The starting design is a 120-residue nanobody set against a largely helical face of its target, a polymerase beta nucleotidyltransferase domain-containing protein from Bacillota.

Target sequence: MNIDKDKVNKIIQFLTGNIEPYLIYLFGTSVNGIFREDSDIDIAFISDSNTTDYEIFMLAQKLANILKRDVDLINLKKASTVFRIQVIAKGEKIYCSDNKRRAYFEMYAFKDYATLNEEREIVLKNIKKRGKIYE

Starting design: QVQLVESGGGLVQAGGSLRLSCAASGFLSRIFIMAWYRQAPGKQRELVAAIKSDDITAYADFVKGRFTISRGNAKNTVYLQMNSLSVEDTAVYYCATLDLSPDGSLYVYWGQGTQVTVSS

This is the structural model for those sequences.
């Protein structure tokens, strides 16, 4: 992990105090890339709270002020199948208060991705068949 | 080429037990999740259990308490201990894995399946 521990602790304290997440990941350059002084901090979370997109945006702005960095704050409940599995596989879990719910979330993210992967293979085969017919 | 090989299926009486094994062979970069699925005739394939690389496990609601997923001493091996089997558990059981390659790509690999038949 490329981001320092003080920033990680501030992220955890801020989010647990405002939206009570049970799971937080870091992703992007703070985990997998070259992390610089001007790099964005990309954060994904799951919470039981019914937090609107506007509230998430306002929280991201407040957290950016605290961290002196741009912050992208993503609700994994609303994220795409591909985005969820990429965060789980490539990101770093920095907080979990409920390992049972984490295990179910990650298992079903994999299930949804595996289903999507099979559906894409079927569609690609059908496109190739149609292409041959028109040639 | 990555291959997943299931074994341990067979015929068992209701109330009995079976232990399934899945071994991955070939070039794998980082196995992130290994899972068991099953498919009964005429039904869609359904997730049974999964184990993550950090050994966190999860189970579908229908198998809670009866099945246990575990990892073998070899990192690329997973087991499913199935107890208290009933006729409704009759299915082909498939192993699946999510692998993270060095280039950041995610690959899903499937085994060929092993038949489990539960007689009344």
């Amino acid at each position: 992990m490329n981001i320092d521990k003080d920033k990680v602790n501030k992220i955890i304290q801020f989010l647990t105090g405002n939206i009570e997440p049970y799971l937080i990941y870091l992703f992007g350059t703070s985990v997998n890339g070259i992390f610089r002084e001007d790099s964005d901090i990309d954060i994904a979370f799951i919470s039981d709270s019914n937090t609107t997109d506007y509230e998430i945006f306002m929280l991201a702005q407040k957290l950016a002020n605290i961290l002196k960095r741009d912050v992208d704050l993503i609700n994994l409940k609303k994220a795409s199948t591909v985005f969820r599995i990429q965060v789980i596989a490539k990101g770093e879990k920095i907080y979990c208060s409920d390992n049972k719910r984490r295990a179910y979330f990650e298992m079903y993210a994999f299930k949804d991705y595996a289903t999507l992967n099979e559906e894409r293979e079927i569609v690609l085969k059908n496109i190739k068949k149609r292409g041959k017919i028109y040639e | 080429q990555v291959q997943l090989v299931e074994s341990g299926g067979g015929l068992v009486q209701a109330g009995g037990s079976l232990r399934l094994s899945c071994a991955a062979s070939g070039f794998l970069s980082r196995i992130f999740i290994m899972a068991w699925y099953r498919q009964a005739p005429g039904k869609q394939r359904e997730l049974v259990a999964a184990i993550k690389s950090d050994d966190i496990t999860a189970y579908a609601d229908f198998v809670k308490g009866r099945f246990t997923i575990s990892r073998g001493n070899a990192k690329n091996t997973v087991y499913l201990q199935m107890n208290s089997l009933s006729v409704e558990d009759t299915a082909v059981y498939y192993c699946a894995t999510l692998d993270l390659s060095p280039d950041g790509s995610l690959y899903v690999y499937w085994g060929q399946g092993t038949q489990v038949t539960v007689s009344s």

Residues are numbered sequentially along each chain, not by an antibody scheme. Every structure and binding outcome described here comes from computation rather than experiment.

The binder's I33, A35, Y37, L98 and V108 gather around target F110. CDR2 lies along the target helix from N99 to M107, where binder K52 and D54 form salt bridges with E106 and R102, respectively. CDR3 reaches target I85, Q86, A89, K90 and Y113. This design is the first reference, and each variant is made from, and compared with, the reference current at the time.

In silico, A96Y should sharply lower affinity for the target. A96, at the base of CDR3, only grazes target F110, and with tyrosine the binder cannot be placed reliably. The ring probably needs more room than this site offers, and alanine stays.

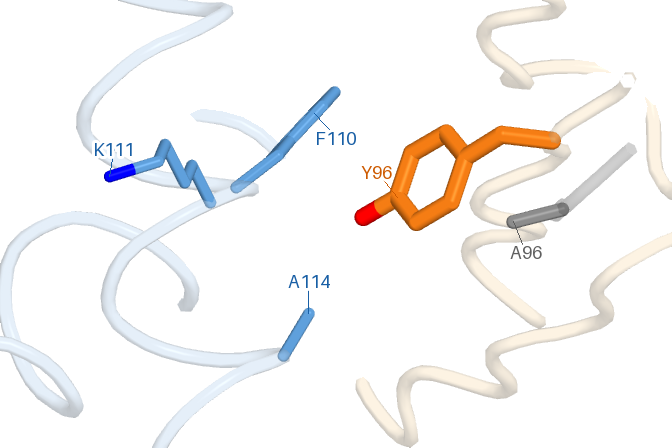
A96Y beside target F110, K111 and A114, with the old side chain in gray, the new one in orange and target residues in blue. Dashes in these pictures mark polar contacts in a single prediction; a bond that most other predictions lack is treated as absent in the text.

The model says that L98W greatly weakens the interface. In the reference, this CDR3 leucine rests against target I85, F110 and Y113, whereas the variant has no well-defined binding mode. Tryptophan is also hydrophobic, so its bulk is the likelier difficulty.

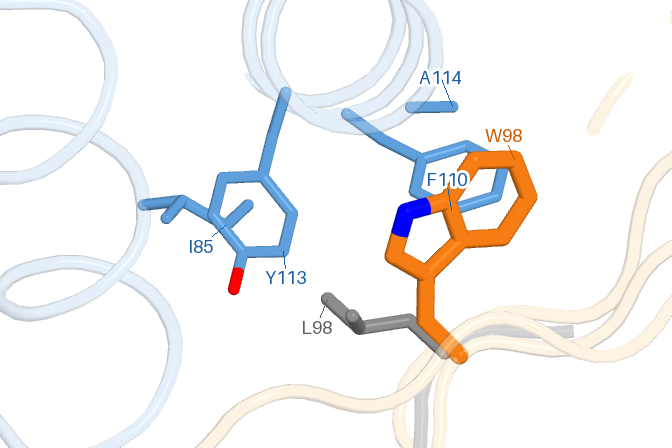
L98W, superimposed on the reference pose, with target I85, F110, Y113 and A114.

Predicted affinity following L98F also falls far below that of the reference. Again, no dependable arrangement replaces the leucine's contacts. The shared result for two aromatic residues suggests that this hollow suits a smaller aliphatic side chain, and L98 is retained.

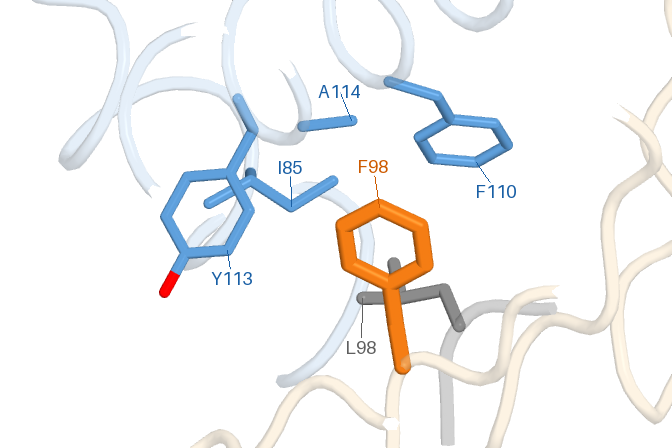
L98F among target I85, F110, Y113 and A114.

The T97R variant's engagement with the target is expected to fade severely. T97 in CDR3 makes only marginal contact with target F110, and the variant's placement is uncertain, so the contacts do not explain the loss. A long, charged side chain may disturb the base of the loop. The mutation is discarded.

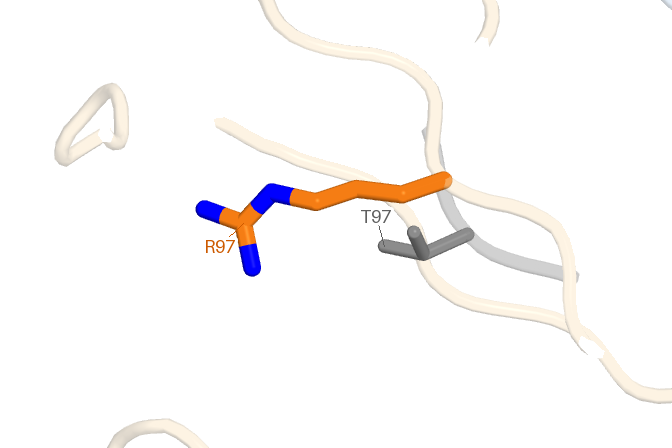
T97R, with no target residue near enough to be drawn.

In silico, I33T should lower affinity. Both side chains at this CDR1 position touch target F110, but threonine is smaller and more polar, and presumably covers the ring less well. Binder K52 also loses its close approach to the like-charged target R102, apparently without compensating. Isoleucine remains.

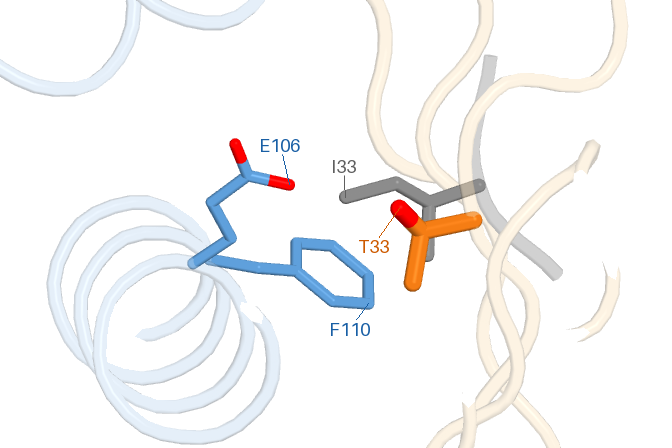
I33T beside target E106 and F110.

According to the model, G104W leaves the interface about as strong as before. This CDR3 position keeps its backbone hydrogen bond to target K90, while the new ring settles against K90 and target N32. The site seems to have room for bulk but to gain little from these polar neighbours, and the reference is unchanged.

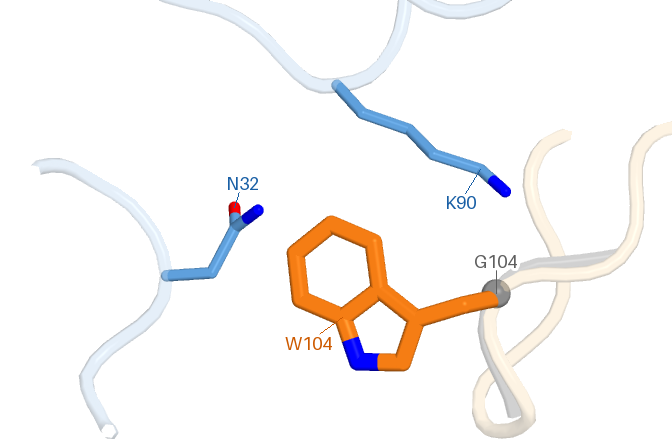
G104W with target N32 and K90.

Relative to the reference, computed affinity decreases steeply with D54W. The CDR2 aspartate forms a salt bridge with target R102, which tryptophan cannot do, and the variant finds no reliable pose. Lost charge pairing, added bulk or both could be responsible, and D54 is kept.

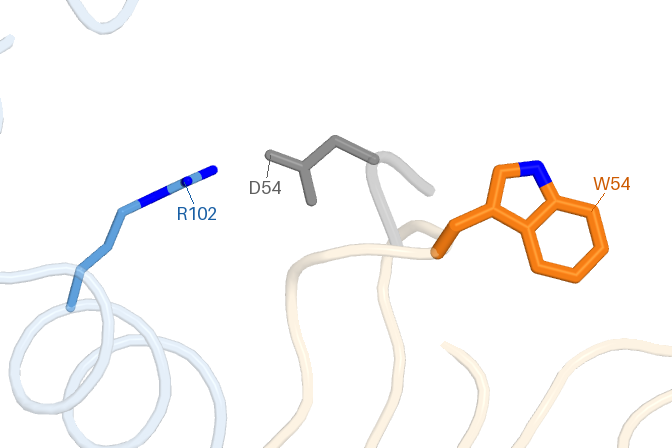
D54W, superimposed on the reference pose, beside target R102.

The I56P variant's engagement with the target is predicted to intensify. In CDR2, isoleucine lies against target N99, R102 and A103, while proline keeps R102 and A103. The gain is not explained by new contacts, although proline's constrained backbone may hold the loop in a suitable shape. This variant becomes the reference.

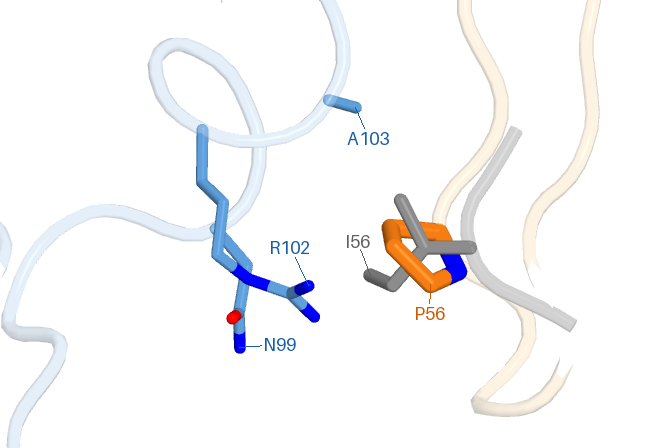
I56P alongside target N99, R102 and A103.

In silico, I33W should lower affinity substantially. The tryptophan extends beyond target F110 to E106 and M107, but the surrounding interface shifts. Binder D54 loses its salt bridge to R102, K52 no longer packs against E106, and A96 parts from F110. Binder D55 takes over the pairing with R102 while approaching the like-charged E106. The large ring seems to displace its neighbours, and together with I33T this points to a need for a medium-sized hydrophobic residue. I33 stays.

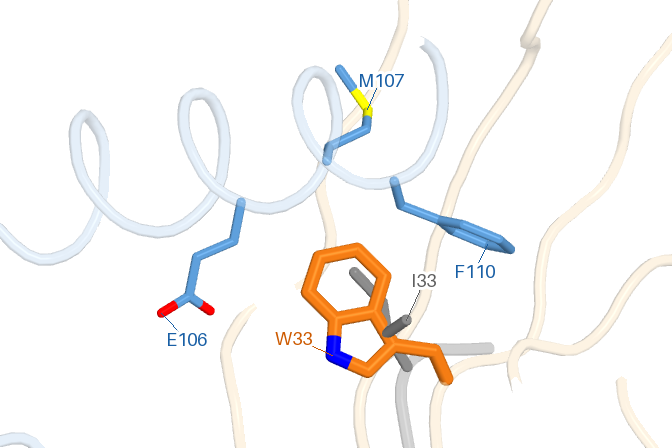
I33W with target E106, M107 and F110.

The model says that F32I strengthens the interface. Although binder F32 in CDR1 meets target I88 and A89 in the starting design, it has no consistent contact in the current reference. Isoleucine rests on A89, perhaps because a compact side chain fits this small nonpolar patch more readily. The backbone hydrogen bond from binder L106 to target Y113 is lost. F32I joins I56P in the reference.

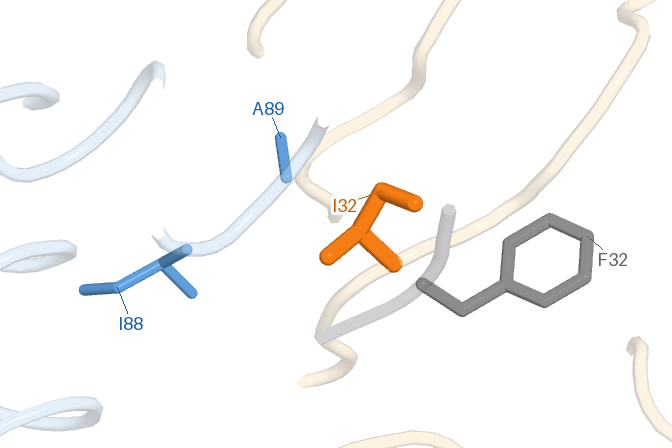
F32I near target I88 and A89.

Predicted affinity following A35L decreases markedly. This CDR1 position still touches target F110, and framework Y37 gains contact with the same ring. However, binder K52 loses a hydrogen bond to the backbone of target I88, and binder P56 and V108 separate from A103 and A114, respectively. Leucine may act as a wedge at the centre of the interface, and it is not adopted.

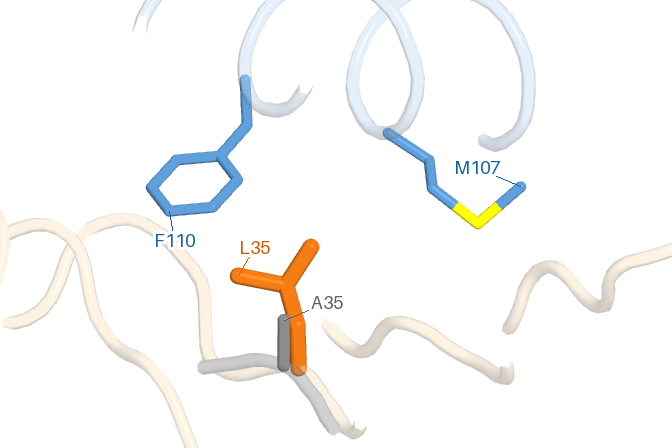
A35L beside target M107 and F110.

The V108Q variant's engagement is expected to fade considerably. In the reference, this CDR3 valine sits against target F110, Y113, A114 and N117. Glutamine keeps F110 and A114 and forms a hydrogen bond with N117, but gives up Y113, while binder P56 loses A103. The new bond probably cannot repay the cost of placing a polar amide in a mostly hydrophobic site, so valine remains.

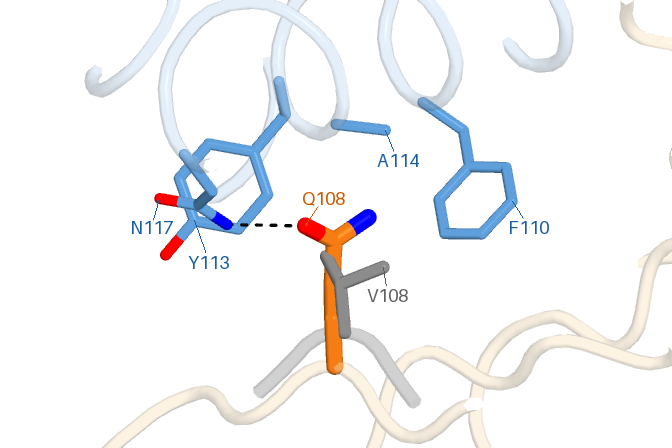
V108Q among target F110, Y113, A114 and N117.

In silico, K52L should raise affinity for the target. The CDR2 lysine forms a salt bridge with target E106 and a hydrogen bond to the backbone of I88, but it also lies near the positive R102. Leucine surrenders both bonds and packs against R102, A103 and E106, as binder P56 loses contact with A103. Relief of repulsion and nonpolar packing along the helix plausibly outweigh the lost bonds. K52L is carried into the reference.

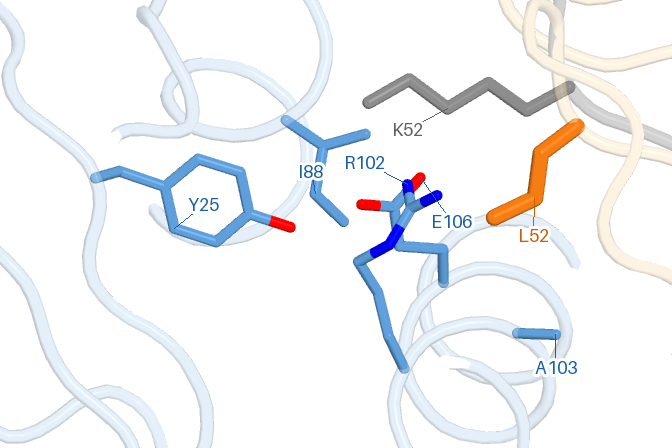
K52L with target Y25, I88, R102, A103 and E106.

The model indicates that L106I leaves the strength of the interface essentially intact. Isoleucine preserves this CDR3 position's contacts with target I85, Q86 and A89 and adds K90 and Y113, while binder R30 gains a hydrogen bond to the backbone of A89. These additions bring no clear predicted benefit, suggesting that either isomer fills the site adequately. The reference keeps leucine.

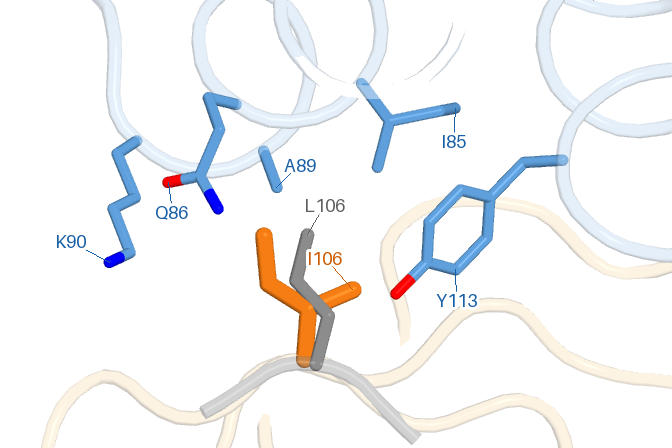
L106I against target I85, Q86, A89, K90 and Y113.

Computed affinity following Y59S is roughly maintained. Y59 in CDR2 forms a hydrogen bond through its backbone to target Y104, whereas serine only brushes Y104 and M107. Neither the tyrosine ring nor that bond appears essential, but the mutation offers no advantage and is not carried forward.

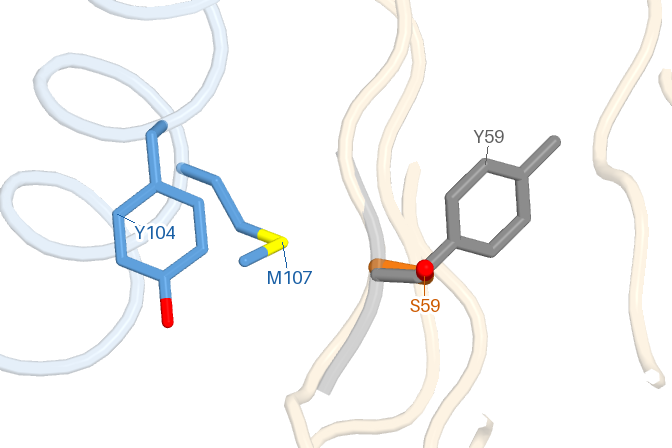
Y59S near target Y104 and M107.

The best design in the series combines F32I, K52L and I56P. Its interface is modelled with confidence, and it is predicted to bind far better than the starting design.

Final design: QVQLVESGGGLVQAGGSLRLSCAASGFLSRIIIMAWYRQAPGKQRELVAAILSDDPTAYADFVKGRFTISRGNAKNTVYLQMNSLSVEDTAVYYCATLDLSPDGSLYVYWGQGTQVTVSS

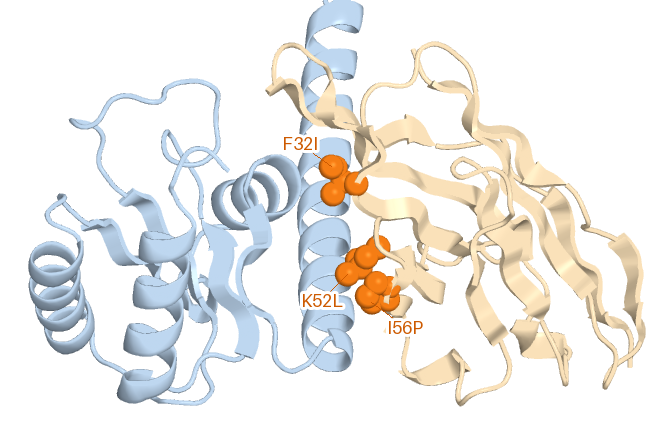
The whole final complex, with the target in pale blue, the binder in pale orange and the side chains changed by F32I, K52L and I56P as orange spheres.

Taken together, the predictions favor a binder that surrounds target F110 with closely fitted nonpolar side chains: alanine at positions 35 and 96, and moderately sized aliphatic residues at 33, 98 and 108. Along the target helix from R102 to E106, they favor leucine at binder position 52, aspartate at 54 to pair with R102, and proline at 56. Near target A89, they prefer isoleucine to phenylalanine at 32 and accept either leucine or isoleucine at 106, while positions 104 and 59 tolerate the substitutions tried.

The changes they disfavor are added bulk or polarity around F110, arginine at 97, and an aromatic replacement for D54. On this surface, an extra contact or hydrogen bond is a poorer guide to predicted affinity than a side chain that fits without unsettling its neighbours.